# Edits to a minibinder against EpsD

The target is the putative glycosyltransferase EpsD from Thermodesulfobacteriota, or possibly one domain of it.

Target sequence: MIYSGSFGVKDGVPQLLDAFDRLAVRHGSLRLIMTGTGSDQKMKEALDRINASPAKNRIEYLGYLDDEKYYAVLSDADIPCMTRMESDYANAGFPFKLGEFLATGKPVIASNVSDIGVYLEDRQDVMLVKPGDAGEIEAAVEYLLSNQNIALKIGKSGRDKALQLFDYRLQGRALLDFLHAV

Starting binder sequence: GLKSFMIDIAELLIGIDSPDAKETLKKIIKKNKKTIEESPELKKVVKQLKKINKYLDMLEKNPELAPIYYIKILEAAKDLVQILLKEYKEENQ

In silico complex, binder last:
């Protein structure tokens, strides 16, 4: 499992860690990698919660990673997790970070925030969870671990959706269309 | 001028998966050097083009990660297109 993001109250980190603690009792090889940064206070709170985990030896906090290291670590993970409880920005469209996670071809767990459910089908392209619900995170991970063939299909479908939604050629066409209209 | 620069960038983005995309990107910057130097906003476009070049390099080094790098290229492309559209509208008011 990998988490990448900030460590604010709205980022769902406590709920992710609660889910991981429960899963770790049943899955001895399960590991959680955490990357990113936050304010000094939020980082301390997150590290204190990690150190209180019964499974702390299977949680790795890597801090901030440069792009090359980050994408290598992200691509090596088996289950990318986006646990943000609400978006701080306009909720029109699809988050680029979720696109990055889907592009790995791995099964992604995402909080059902913004317009994600408009573009992605739950349990087919992504595992959608109720924002702030540790039980749904736990159930989603358990499902993926117990159904590896289905997990592979979800990962492939999510990658295909991300590449369809993030077509860079459309930006070039939009620019040409603008120039032809003026 | 600006319109020529915008056409060159549009063609780059449509063909970004071409094996010569990095060479094309370098040629665009060189061809439009004078236009870029005259505009602080077009220097921001060059900054985004340099990000695209970086991700094309990383894609060559790690082909298995190509889908991730194409999404990063799209993010930079969206930003630079918005700058170009704004500059064209201001110049042609």
């Amino acid at each position: 499992m990998i988490y990448s993001g900030s460590f604010g109250v709205k980022d769902g980190v406590p709920q992710l860690l609660d889910a991981f603690d429960r899963l770790a009792v049943r899955h001895g090889s399960l590991r959680l990698i955490m990357t990113g940064t936050g304010s000094d206070q939020k980082m301390k709170e997150a590290l204190d919660r990690i150190n209180a985990s019964p499974a702390k030896n299977r949680i790795e906090y890597l801090g901030y990673l440069d792009d090359e290291k980050y994408y290598a670590v992200l691509s090596d993970a088996d289950i990318p997790c986006m646990t943000r409880m609400e978006s701080d920005y306009a909720n029109a469209g699809f988050p680029f970070k979720l696109g990055e996670f889907l592009a790995t071809g791995k099964p992604v767990i995402a909080s059902n925030v913004s317009d994600i459910g408009v573009y992605l089908e739950d349990r087919q392209d992504v595992m959608l969870v109720k924002p702030g619900d540790a039980g749904e995170i736990e159930a989603a991970v358990e499902y993926l671990l117990s159904n590896q063939n289905i997990a592979l299909k979800i990962g492939k479908s999510g990658r295909d959706k991300a590449l369809q939604l993030f077509d860079y050629r459309l930006q070039g066409r939009a620019l040409l269309d603008f120039l032809h209209a003026v | 001028g600006l319109k020529s620069f915008m056409i060159d960038i549009a063609e780059l983005l449509i063909g970004i998966d071409s094996p010569d995309a990095k060479e094309t990107l370098k040629k665009i910057i060189k061809k439009n050097k004078k236009t870029i130097e005259e505009s602080p906003e077009l220097k921001k476009v060059v900054k985004q083009l340099k990000k695209i070049n970086k991700y094309l390099d990383m894609l060559e080094k790690n082909p298995e990660l190509a889908p991730i790098y194409y999404i990063k290229i799209l993010e930079a492309a969206k930003d630079l297109v918005q700058i170009l559209l704004k500059e064209y509208k201001e110049e042609n008011q």

Nothing here is measured: all structures and effects on binding are computed predictions.

Candidate 1. M58R/Y88K is predicted to leave binding about unchanged. In binder helix 3, Arg58 forms a salt bridge with target Glu68 but gives up methionine's contact with Asp67. In helix 4, Lys88 still lies against target Phe178 and Leu179, without reaching Val182 as tyrosine does. Gains and losses may cancel, and the starting design remains the running best.

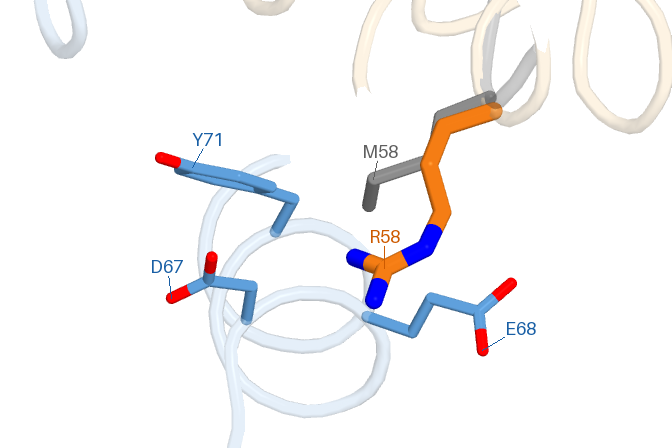
M58R beside target Asp67, Glu68 and Tyr71, with the old side chain gray, the new one orange and target residues blue. The close-ups each come from a single predicted structure, whose polar contacts are dashed; the text counts only contacts that most of the models share.

Candidate 2. L13W/I71R is predicted to weaken binding and is dropped. Binder Leu13, in helix 1, rests against target Gln171 and Gly172, while Ile71, in helix 4, meets target Gly99, Glu100 and Phe166. The edited binder cannot be placed reliably. Both positions face a glycine, where the close approach of the target backbone may leave little room for larger side chains.

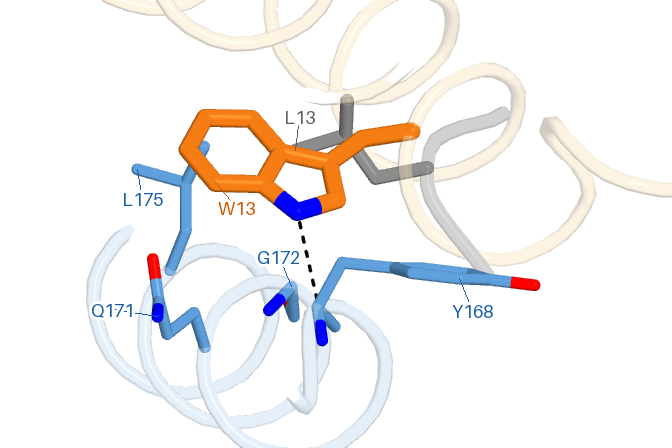
L13W with target Tyr168, Gln171, Gly172 and Leu175.

Candidate 3. P67D/K78L, both in helix 4, is predicted to be harmless but no improvement, so it is not kept. Where proline touches target Ala103 and Arg159, Asp67 forms a salt bridge with Arg159 and contacts Leu163. Leu78 preserves lysine's contacts with target Phe96 and Gln171. Helix 1 loses some packing, which may offset the new charge pair.

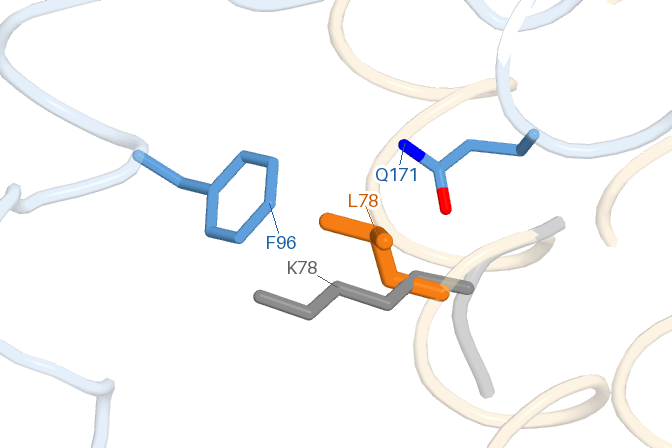
K78L with target Phe96 and Gln171.

Candidate 4. The I14Y/P67Y variant is expected to be a weaker binder and is set aside. Aromatic rings replace Ile14, which sits in helix 1 against target Gly172, Arg173 and Leu176, and Pro67, beside target Ala103 and Arg159. Crowding at either site is plausible, but there is no dependable model of the complex to show it.

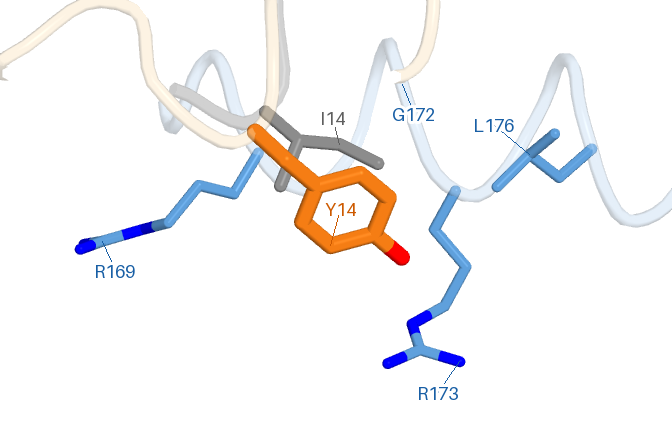
I14Y with target Arg169, Gly172, Arg173 and Leu176.

Candidate 5. L65K/P67D is predicted to be harmful, leaving the starting design in place. Binder Leu65, in a loop, only grazes target Tyr71, Ala72 and Ser75, and the contacts after editing are uncertain. Because candidate 3 tolerates Asp67, suspicion falls on the charge at position 65 or on the combination.

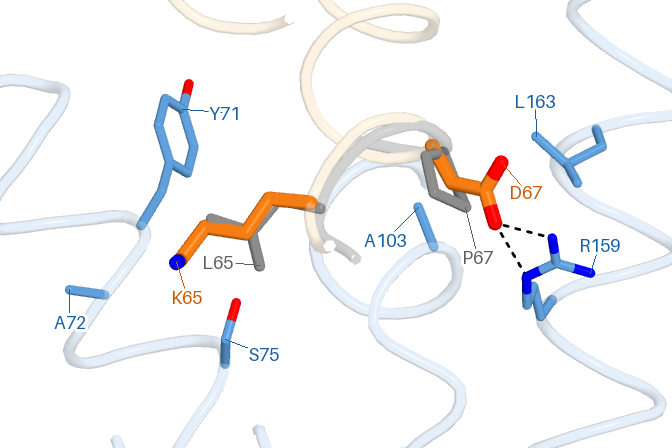
L65K/P67D with target Tyr71, Ala72, Ser75, Ala103, Arg159 and Leu163.

Candidate 6. L13I/N62H is predicted to strengthen binding and becomes the running best. Loop residue Asn62 scarcely reaches target Glu68, whereas His62 lies against it and forms a hydrogen bond. Ile13 keeps target Gly172 but loses Gln171, and binder Tyr55 loses its hydrogen bond to target Asp67. Histidine's pairing with the carboxylate is a plausible source of the gain, though neither edit is tested alone.

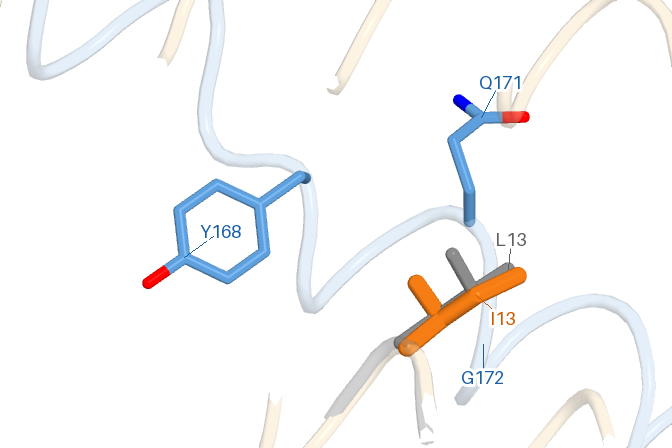
L13I with target Tyr168, Gln171 and Gly172.

Candidate 7. With M58R/E75Y, binding is predicted to weaken, and neither edit is kept. Arg58 adds a salt bridge to target Asp67. In helix 4, Tyr75 retains glutamate's contact with target Phe96, hydrogen-bonds to its backbone and removes a negative charge near target Glu100. These changes look favorable and do not explain the result, although binder Leu74 does lose contact with Phe96.

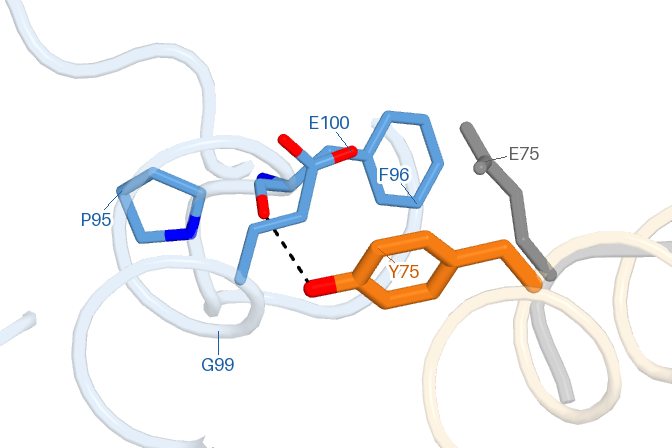
E75Y with target Pro95, Phe96, Gly99 and Glu100.

Candidate 8. K33I/P40K is expected to give a much stronger binder and is carried forward. Neither position 33, in helix 2, nor position 40, in a loop, steadily touches the target before or after. Elsewhere, binder Lys3 gains a hydrogen bond to the backbone of target Val182 and binder Ile7 meets target Leu176 and Leu179, while some other contacts lapse. The effect is presumably indirect, perhaps through the binder's fold and the seating of helix 1.

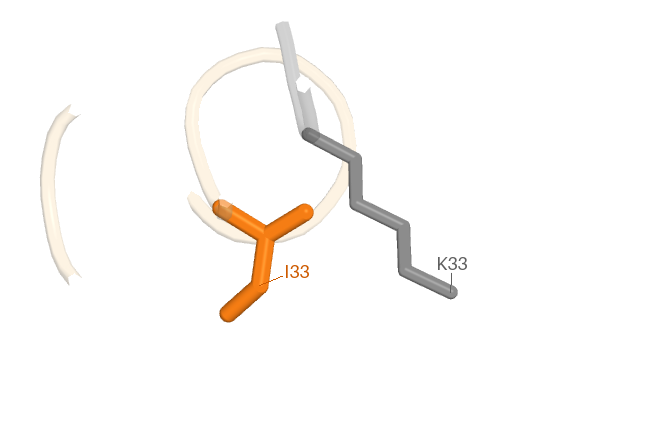
K33I, with no target residue near enough to draw.

Candidate 9. A10V/E75Q is predicted to be very harmful and is discarded. Binder Ala10, in helix 1, fits against target Leu175 and Leu176, where a branched valine may push the helices apart. Gln75 neutralizes the side chain lying against target Phe96. With no trustworthy placement of this variant, either edit could be responsible.

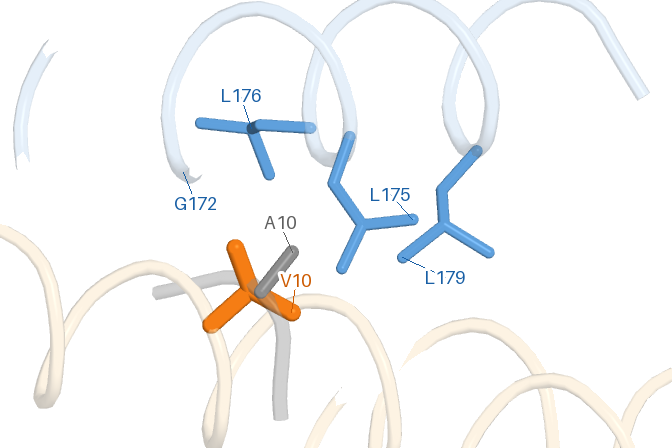
A10V with target Gly172, Leu175, Leu176 and Leu179.

Candidate 10. Y70N/E75G is predicted to weaken binding greatly, so the running best stands. Binder Asn70 still touches target Tyr168 but offers no aromatic ring, and Gly75 all but loses target Phe96. Both edits reduce the surface available for burial, and both residues are poor helix formers that may loosen helix 4.

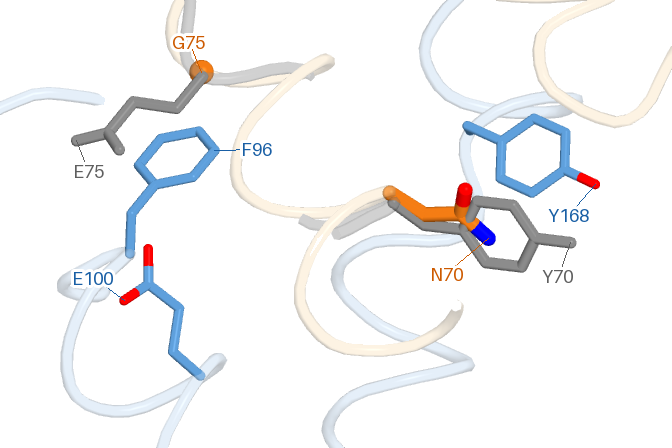
Y70N/E75G with target Phe96, Glu100 and Tyr168.

Candidate 11. P67T/K72Q is expected to make a far weaker binder and is not retained. Thr67 engages target Ala103 and Leu163 more closely than proline and hydrogen-bonds to Arg159. In helix 4, Gln72 keeps target Tyr71 but replaces lysine's salt bridge to target Glu100 with a neutral hydrogen bond. Binder His62 also parts from target Glu68. The losses at these acidic residues probably outweigh the new contacts.

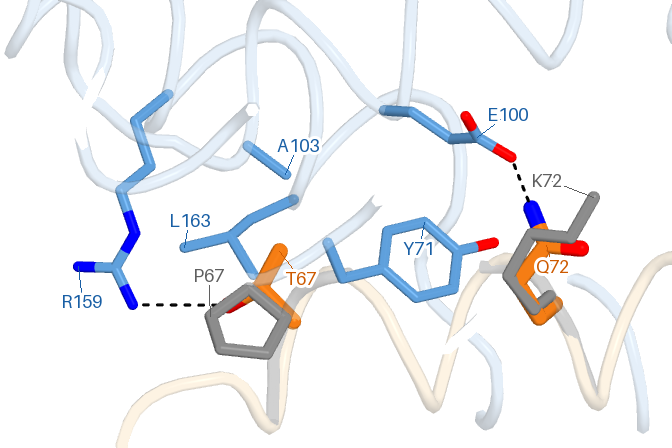
P67T/K72Q with target Tyr71, Glu100, Ala103, Arg159 and Leu163.

Candidate 12. I13L/M58L is predicted to be helpful and becomes the running best. The restored Leu13 touches target Gly172 without the Tyr168 contact that isoleucine now makes, and Leu58 touches target Glu68 without methionine's contact to Asp67. The contacts do not account for the gain, but it suggests that Ile13 is not essential to the advance in candidate 6.

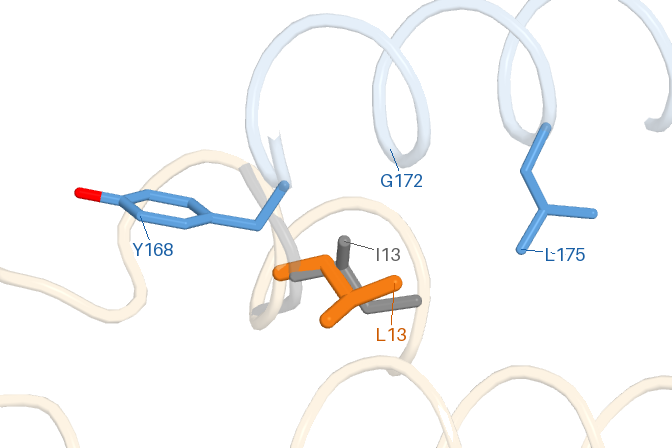
I13L with target Tyr168, Gly172 and Leu175.

Candidate 13. For E11D/E75F, binding is predicted to weaken sharply, and the pair is dropped. Binder Glu11, in helix 1, reaches target Leu176, and Glu75 lies against target Phe96; where their replacements sit is unresolved. Aspartate is shorter and less suited to a helix, while phenylalanine may fit poorly beside target Glu100.

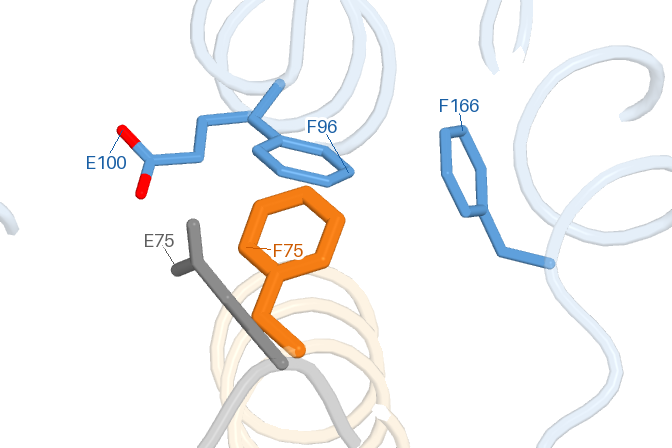
E75F with target Phe96, Glu100 and Phe166.

Candidate 14. I16L/K26E is predicted to strengthen binding, and both edits join the running best. Loop residue Leu16 leans on target Tyr168, as isoleucine does, while neighboring binder Asp17 loses its hydrogen bond and packing with that tyrosine. Position 26, in helix 2, makes no lasting target contact with either charge. No new contact explains the improvement, which might arise within the binder.

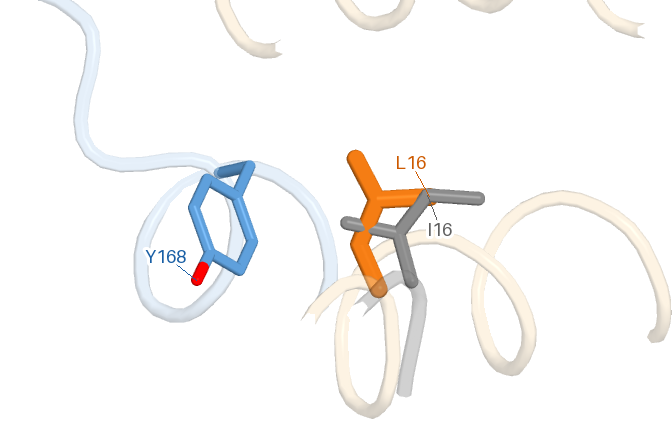
I16L with target Tyr168.

Candidate 15. K3Y/D17W is predicted to be highly harmful and is rejected. The edits remove Lys3, which hydrogen-bonds from helix 1 to the backbone of target Leu179 and Val182, and loop residue Asp17, which forms a salt bridge with target Arg169. No reliable bound arrangement emerges. Bulky aromatics probably substitute poorly for these charged groups, though their effects cannot be separated.

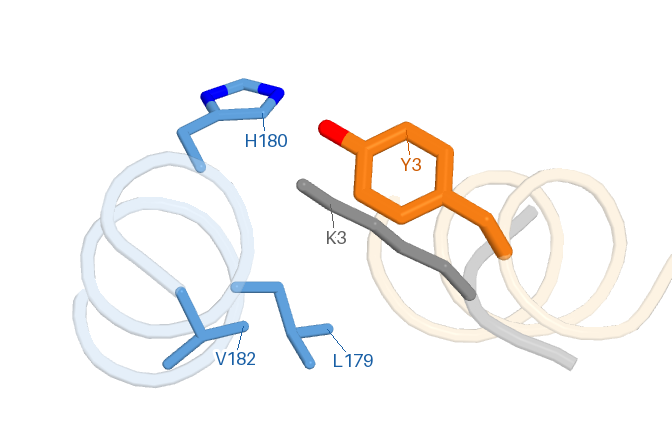
K3Y, laid onto the earlier design's pose, with target Leu179, His180 and Val182.

Candidate 16. The I68Y/I71V variant is expected to be a much weaker binder and goes no further. In helix 4, Tyr68 keeps target Tyr71 but exchanges target Ala103 for target Tyr70 and Glu100. The shorter Val71 keeps target Gly99 and Phe166 and gains Glu100, but loses Phe96. Trading nonpolar partners for more polar ones may spoil the fit of this helix.

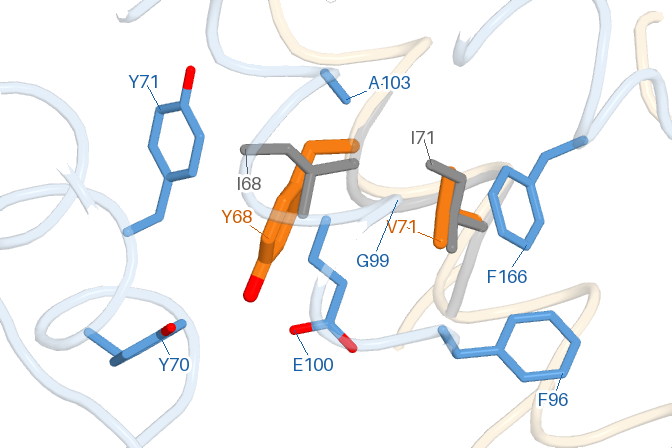
I68Y/I71V with target Tyr70, Tyr71, Phe96, Gly99, Glu100, Ala103 and Phe166.

Candidate 17. E11G/L13A is predicted to weaken binding severely and is not adopted. Gly11 loses glutamate's contact with target Leu176, and Ala13 only brushes target Gly172, against which leucine rests. Despite new contacts elsewhere, trimming both side chains probably leaves helix 1 underpacked, and glycine may also destabilize it.

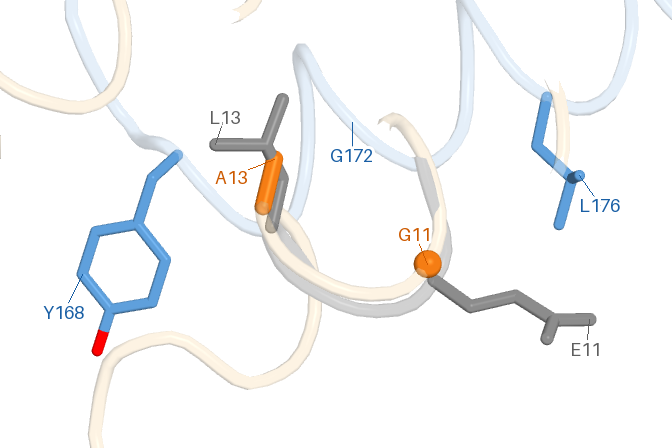
E11G/L13A with target Tyr168, Gly172 and Leu176.

The best design overall is candidate 14, which carries I16L/K26E/K33I/P40K/M58L/N62H relative to the start. It is expected to be a far stronger binder than the starting design, and its interface is modelled with confidence.

Final binder sequence: GLKSFMIDIAELLIGLDSPDAKETLEKIIKKNIKTIEESKELKKVVKQLKKINKYLDLLEKHPELAPIYYIKILEAAKDLVQILLKEYKEENQ

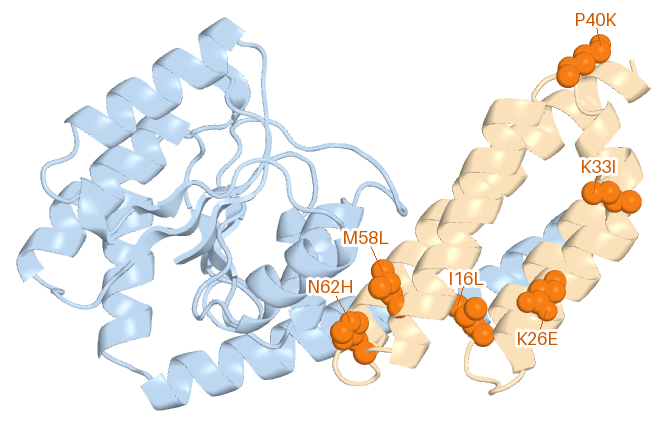
The final complex, with the target pale blue, the binder pale orange and side chains that differ from the start as orange spheres.

The predictions favor a binder whose helices 1 and 4 present closely fitted nonpolar side chains. In helix 1, Ile7, a small Ala10, leucine or isoleucine at 13, and Ile14 cover the target helix from Gly172 to Leu179. In helix 4, aliphatic Ile68, Ile71 and Leu74 meet target Tyr71, Phe96, Ala103 and Phe166, while binder Tyr70 and loop residue Leu16 lie against target Tyr168.

Around this core, the favored design pairs binder Lys72 with target Glu100, Asp17 with target Arg169, and Lys3 with the target's C-terminal backbone. Binder Lys54, Tyr55, Lys61 and His62 supply positive charges or hydrogen bonds to target Asp67 and Glu68. Positions away from the interface also deserve attention, since the largest predicted gain comes from K33I/P40K.

Because all edits come in pairs, individual preferences remain tentative. The predictions argue against aromatics at binder positions 3, 13, 14, 17 and 68, against shortening 11, 13, 70 or 71, and against removing the charge at 72. They also favor keeping binder Glu75 despite its nearness to target Glu100, as every candidate that replaces it is expected to bind more weakly.